Student: A tyrosine sits on a strand at this site, beside a stretch of helical surface. The target is a phage gp6-like head-tail connector protein: MAAVLVEYLDDSEPLTFKDVAAQCRIDDDDERDFIERIVIPSARQAAESKSGAAIRKARYVERIAVFPMQALSLSLGQVVRVESVVARISSSAATTTLDVSTYELVQLGRESLLAPLGECPWPNATAVTITYQAGIDLSRFPSVRSWMLLAAAWAYDHRELFAKGQALTAMPGGYAARCLRPSACRRGSDGGGSFE

The starting design is an 89-residue minibinder: MSVLEEFIEKLEKEEVTAGDIERALAYLEEKARDPDLYRAAEMYGAMRAMELLERMLEEGLRISPGAREYLVQQLRIFAYVVEEHEKRQ

In silico complex, binder last:
Amino acid sequence: MAAVLVEYLDDSEPLTFKDVAAQCRIDDDDERDFIERIVIPSARQAAESKSGAAIRKARYVERIAVFPMQALSLSLGQVVRVESVVARISSSAATTTLDVSTYELVQLGRESLLAPLGECPWPNATAVTITYQAGIDLSRFPSVRSWMLLAAAWAYDHRELFAKGQALTAMPGGYAARCLRPSACRRGSDGGGSFE
Amino acid sequence: MSVLEEFIEKLEKEEVTAGDIERALAYLEEKARDPDLYRAAEMYGAMRAMELLERMLEEGLRISPGAREYLVQQLRIFAYVVEEHEKRQ
Repeated sequence: MAAVLVEYLDDSEPLTFKDVAAQCRIDDDDERDFIERIVIPSARQAAESKSGAAIRKARYVERIAVFPMQALSLSLGQVVRVESVVARISSSAATTTLDVSTYELVQLGRESLLAPLGECPWPNATAVTITYQAGIDLSRFPSVRSWMLLAAAWAYDHRELFAKGQALTAMPGGYAARCLRPSACRRGSDGGGSFE
Repeated sequence: MSVLEEFIEKLEKEEVTAGDIERALAYLEEKARDPDLYRAAEMYGAMRAMELLERMLEEGLRISPGAREYLVQQLRIFAYVVEEHEKRQ
């Protein structure tokens, strides 16, 4: 089961109306609502889809049937914190919250892994629910912000492409590869994004 | 006003019922049969919104303010996409 976004934790988008207005040389506020409600979040969501990582910080819930033998690869990259791991231990009908001291979050390249700590493997359990926070640190990946800004400007200038579901995919494909690669998670949680 | 726009208003007013969610999901599924709208739903987050709506039906209707903001945002984008698509049909 892929990760489900449960709630935003950042109050605002990483881009502002002023950012887009400067890029597009917009002199007034006539289209502020369209840019803030449609263009900016669309560009950010496209970047998340193409990179497989969360950009706007949010809480996610991910469910898996059983623990793997080793480290658990979370479906989103740029996980910041694991809030809880809840599972049904095989000997019990009730669910148990695992002690935070029994696992750790490990960044391996662009992937976020949840590894069991010490000499203990994961317990024999089912119905595993992992609650975590994810969101890229844009100060470490400034090319992602650059991509989102260009994507927003492109979508603003080519609005007819929204009708075809192509507003952000019709950008030259090399921009995604150049700008998003440092943060990209190969698994992509939305099932649609591709580089190129 | 479309089914989706009515649903968004109910989300903002915190007046959503299970029936409202079922109607919104049926609308989204029907629109996503069109290849262009399916592509948009995948790219702009409507598929993720559908997953959360399905979860709400399975586990009850309670959502946090942050989840409501997420749903409103995703569905508003898709409503705009559908509107633009249908103008050009």

Tutor: All the structures and outcomes here are predictions, untested by experiment. Each mutant is built on the best design so far, the reference, and compared with it.

Student: What does alanine in place of the binder's Tyr70 do?

Tutor: It is predicted to be beneficial and enters the reference. Tyr70, on helix 5, lies against the target's Leu5 and Tyr8, while alanine only grazes Tyr8. Binder residues Leu52 and Ser64 lose contacts, but Ile77 gains the target's Ser42. Perhaps a smaller side chain lets the helix settle better.

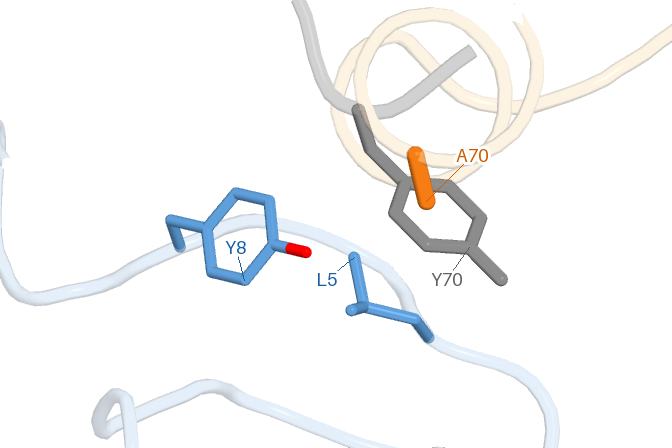
Alanine (orange) in place of Tyr70 (gray), with the target's Leu5 and Tyr8 (blue). Each close-up shows one of several predicted models, with close polar atoms joined by dashes; some don't hold up in repeat predictions, and the text doesn't count them.

Student: And tryptophan in place of His85?

Tutor: That mutant is predicted to bind more weakly. Histidine skims the target's Ala163 and Lys164, whereas tryptophan rests on Phe162. The bulky ring may disturb helix 3, where the binder's Met43 changes partners and loses its backbone hydrogen bond to the target's Ser49.

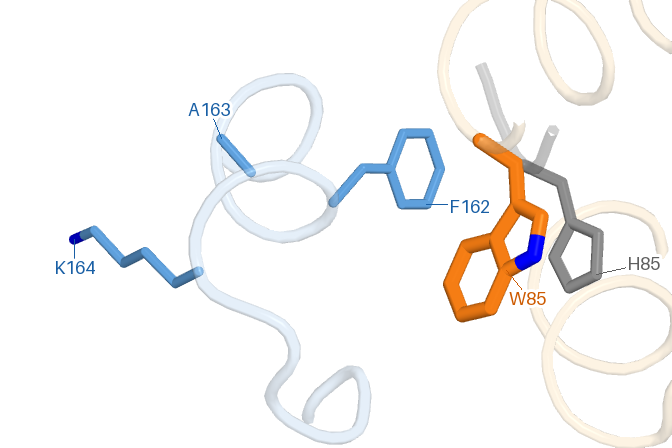
Tryptophan in place of His85, with the target's Phe162, Ala163 and Lys164.

Student: What about threonine in place of Ile77?

Tutor: The edit is predicted to be deleterious. Isoleucine, on helix 5, fits against the target's Ile38, Pro41 and Ser42. Threonine instead hydrogen-bonds to the target's Gln45, apparently a poor exchange for covering that largely nonpolar patch. The binder's Gln73 also loses a hydrogen bond to the target's Glu13.

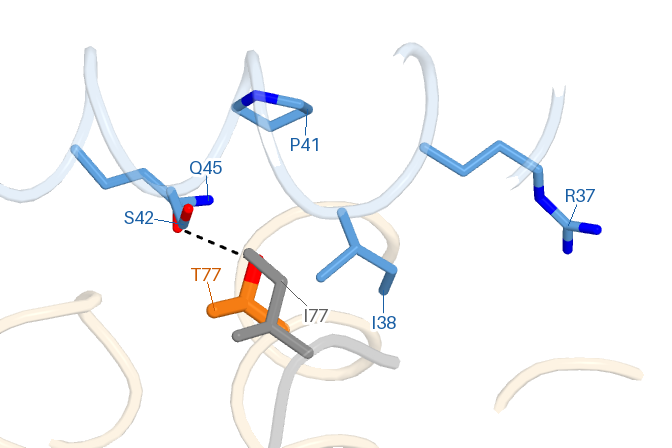
Threonine in place of Ile77, with the target's Ile38, Pro41, Ser42 and Gln45.

Student: And asparagine in place of Ile77?

Tutor: It is predicted to bind far more weakly. The mutant cannot be placed reliably on the target, so its contacts are unknown. Both polar replacements suggest that this position needs a hydrophobic side chain.

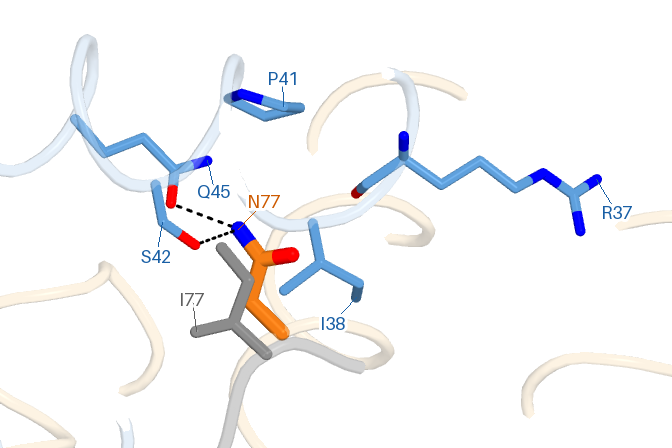
Asparagine in place of Ile77, with the target's Ile38, Pro41 and Ser42.

Student: How does isoleucine in place of Gly66 fare?

Tutor: Much weaker binding is predicted, with no dependable bound arrangement. Glycine lightly brushes the target's strand from Leu5 to Tyr8, and there is probably no room for a branched side chain.

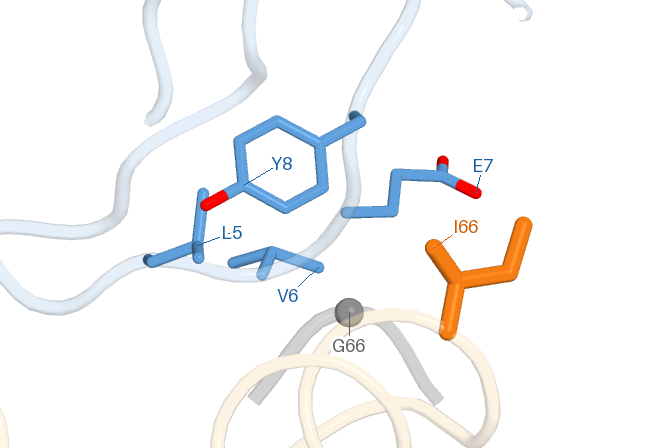
Isoleucine in place of Gly66, with the target's Leu5 through Tyr8.

Student: What happens with asparagine in place of Tyr80?

Tutor: This is predicted to be strongly deleterious. In the starting design, the ring meets a hydrophobic cluster on the target: Phe34, Ile38 and Phe162. The mutant's position is uncertain, but a short amide would presumably cover these poorly.

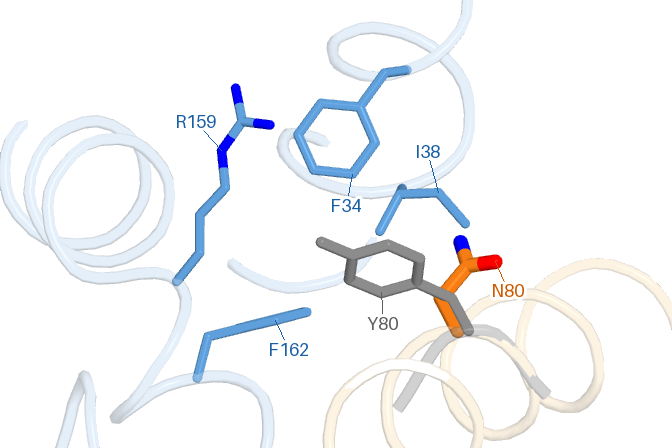
Asparagine in place of Tyr80, overlaid on the reference's pose, with the target's Phe34, Ile38 and Phe162.

Student: And histidine in place of Tyr44?

Tutor: The mutant is predicted to bind more weakly. From helix 3, tyrosine spans the target's Ser42, Ala46, Phe162 and Leu168. The smaller, more polar histidine keeps only Ser42, so lost hydrophobic contact is the likely cost.

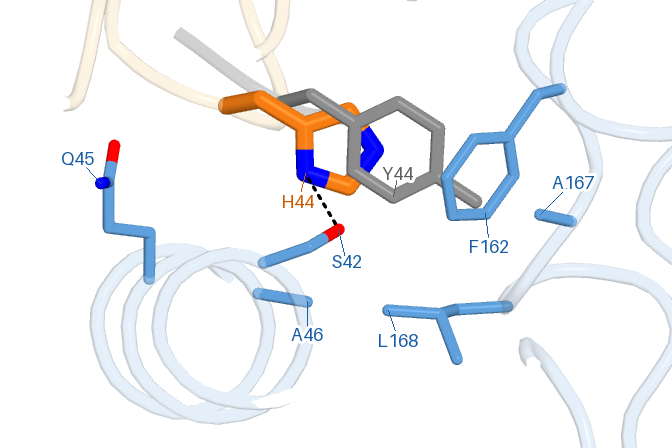
Histidine in place of Tyr44, with the target's Ser42, Ala46, Phe162 and Leu168.

Student: What of glycine in place of Arg39?

Tutor: Predicted binding weakens. Arginine, on helix 3, hydrogen-bonds to the backbone of the target's Lys164 and leans on Gly165. Glycine makes no lasting contact, and the binder's Asp36 lets go of Lys164 too. Glycine's flexibility may also loosen the helix.

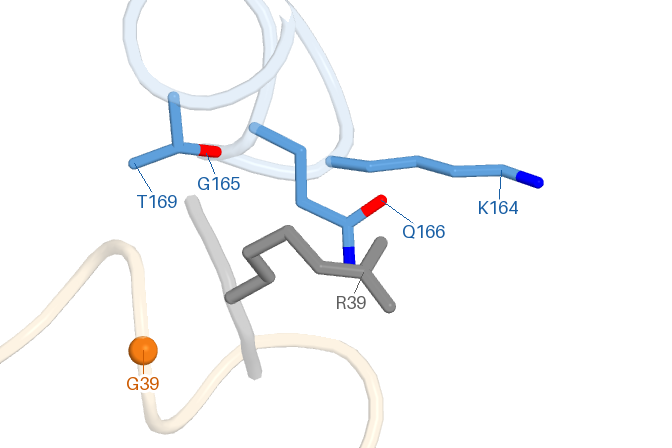
Glycine in place of Arg39, with the target's Lys164 and Gly165.

Student: How about tyrosine in place of Gln74?

Tutor: This mutant is predicted to bind more tightly and becomes the reference. Glutamine, on helix 5, hardly reaches the target's Gln45 in the preceding reference, whereas tyrosine lies against it. The broad ring plausibly fills that space better.

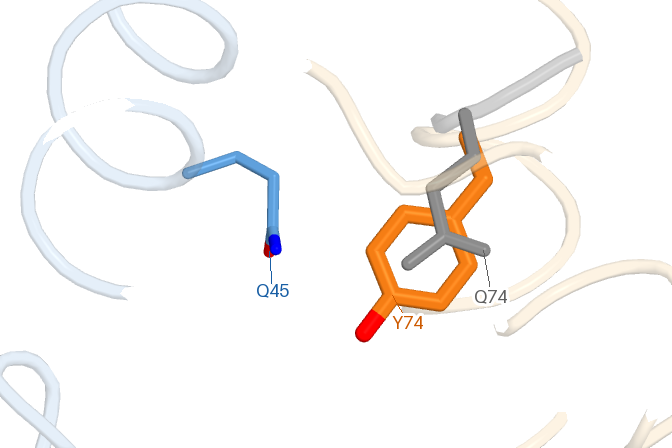
Tyrosine in place of Gln74, with the target's Gln45.

Student: And asparagine in place of Arg48?

Tutor: It is predicted to bind far more tightly, and the edit is carried forward. Arginine, on helix 4, only brushes the target's Gln45 and Leu76. Asparagine nestles against the target's Val4 and Leu5 and hydrogen-bonds to the Leu5 backbone. A short amide suits an exposed strand edge, which may help seat its neighbors: the binder's Leu52 and Arg55 now meet the target's Val6, although a few other contacts are lost.

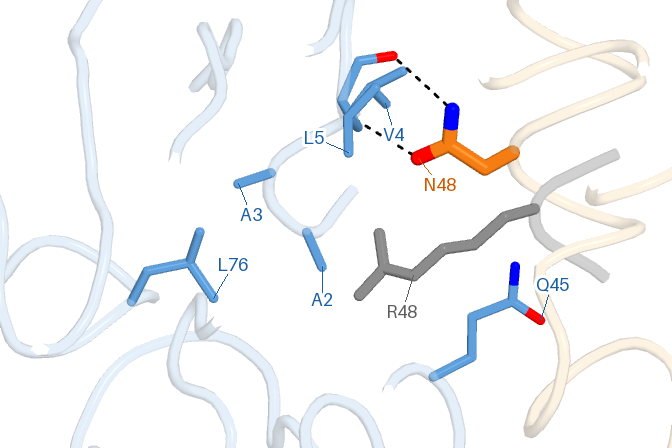
Asparagine in place of Arg48, with the target's Val4, Leu5, Gln45 and Leu76.

Student: What does lysine in place of Glu69 do?

Tutor: The edit is predicted to be deleterious. Either residue rests on the target's Tyr8, but glutamate forms a salt bridge with the target's Arg56. Lysine puts a positive charge beside that arginine, probably turning attraction into repulsion.

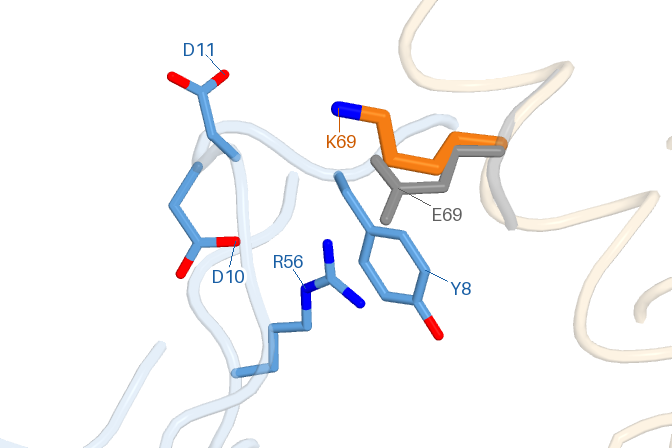
Lysine in place of Glu69, with the target's Tyr8 and Arg56.

Student: And leucine in place of Met43?

Tutor: That is predicted to be neutral, so methionine stays. Both touch the target's Ala46 and make a backbone hydrogen bond to Ser49. Leucine trades the target's Leu168 for Lys50, seemingly an even exchange between similar hydrophobic side chains.

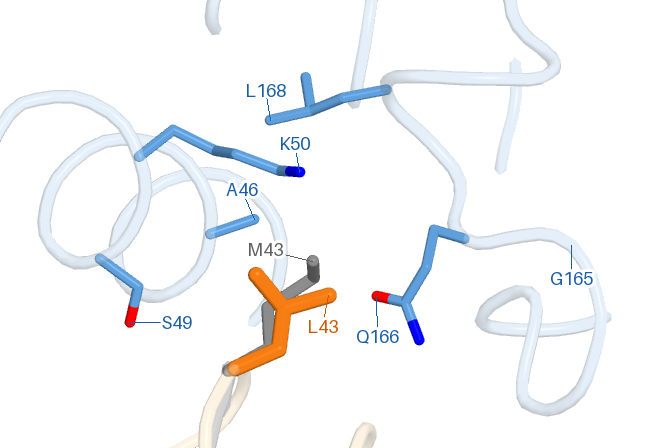
Leucine in place of Met43, with the target's Ala46, Ser49, Lys50 and Leu168.

Student: How does asparagine in place of Tyr80 fare on the present reference?

Tutor: It is predicted to bind more weakly. Tyrosine covers the target's Phe34 and Ile38, while asparagine retains only Ile38. The penalty is smaller than before, perhaps because the edits adopted since then help hold the binder in position.

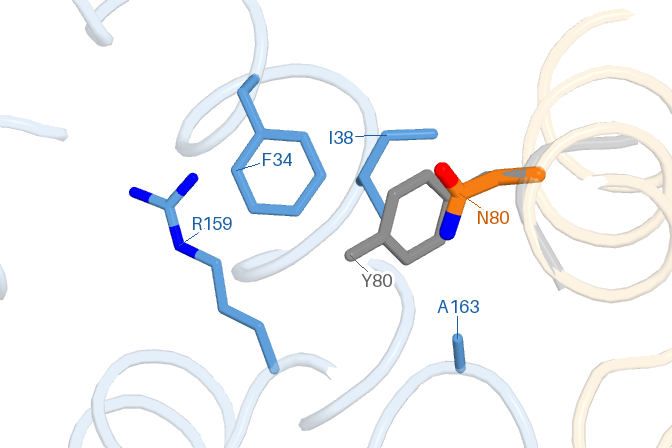
Asparagine in place of Tyr80, with the target's Phe34 and Ile38.

Student: What about tyrosine in place of Gly66?

Tutor: A large loss of affinity is predicted. In this reference, glycine makes a backbone-to-backbone hydrogen bond with the target's Tyr8. Tyrosine lies on the target's Glu7 instead, and the binder's Asn48 loses its hold on the strand. As with isoleucine, bulk seems to prevent a close approach, and new contacts with the target's Ala163 do not compensate.

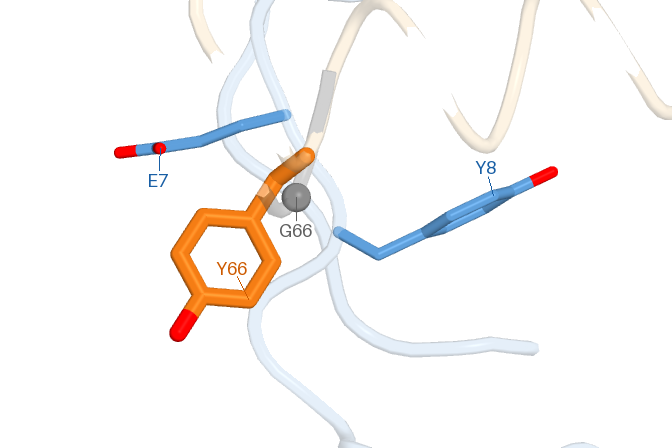
Tyrosine in place of Gly66, with the target's Glu7 and Tyr8.

Student: And arginine in place of Ala70?

Tutor: This is predicted to be strongly deleterious. Alanine now sits against the target's Tyr8, whereas arginine reaches the target's Leu5 and forms a salt bridge with its Glu48. The binder shifts, and its Asn48 and Met43 lose hydrogen bonds. Together with the original tyrosine, this suggests that large side chains fit badly here.

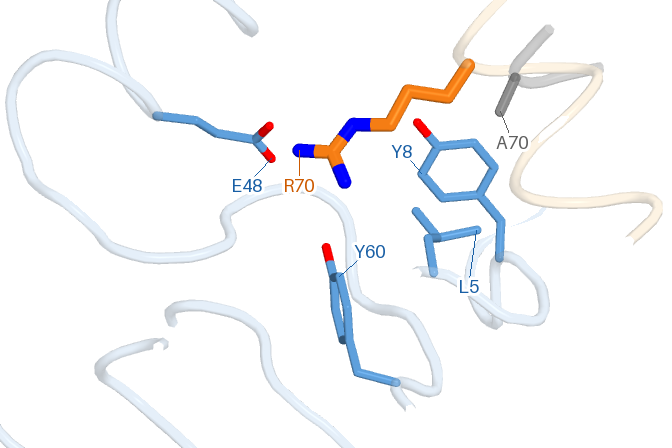
Arginine in place of Ala70, with the target's Leu5, Tyr8 and Glu48.

Student: What happens with phenylalanine in place of Glu51?

Tutor: Predicted binding is about the same, and the reference stands. Glutamate, on helix 4, touches the target's Val4, and phenylalanine adds Val61. Other contacts come and go, without clearly explaining why the extra packing brings no gain.

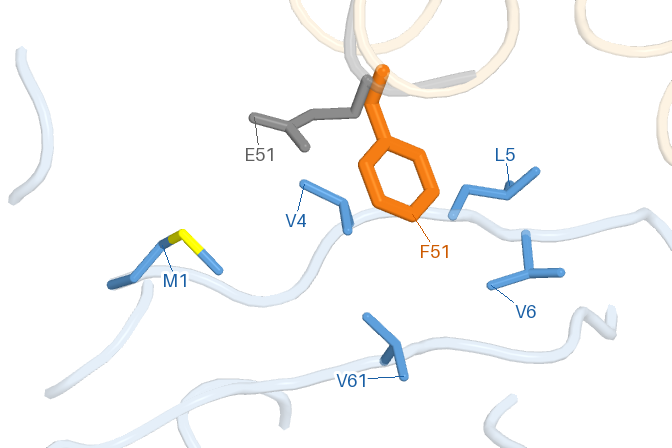
Phenylalanine in place of Glu51, with the target's Val4 and Val61.

Student: Which design comes out best overall?

Tutor: The one carrying Asn48, Ala70 and Tyr74, which is predicted to bind far more tightly than the start. Its sequence is: MSVLEEFIEKLEKEEVTAGDIERALAYLEEKARDPDLYRAAEMYGAMNAMELLERMLEEGLRISPGAREALVQYLRIFAYVVEEHEKRQ

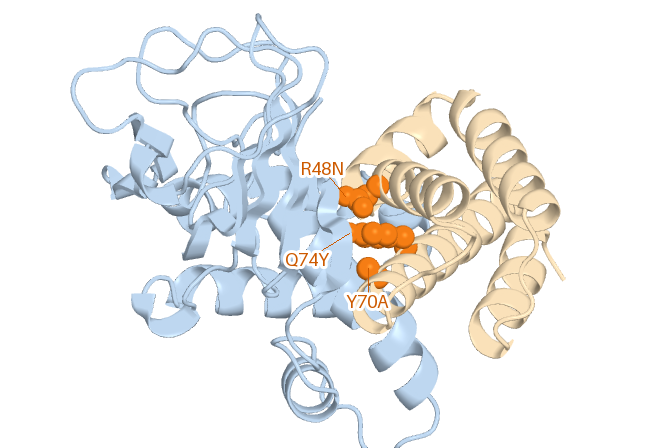
The whole final complex, with the target pale blue, the binder pale orange and the side chains that differ from the start as orange spheres.

Student: So what does this target want from a binder?

Tutor: Along the target's strand, the predictions favor a close fit: a short hydrogen-bonding side chain at binder position 48, glycine at 66 and alanine at 70, with an acid at 69 facing the target's Arg56.

Against the target's helices, they favor hydrophobic isoleucine at binder position 77 and tyrosine rings at 44, 74 and 80. Arginine is preferred to glycine at 39, while 43 and 51 tolerate the replacements tried.

They argue against bulk at 66 or 70, tryptophan at 85, positive charge at 69, and smaller polar residues at 44, 77 or 80. A new hydrogen bond or salt bridge is not expected to pay if it costs the fit around it.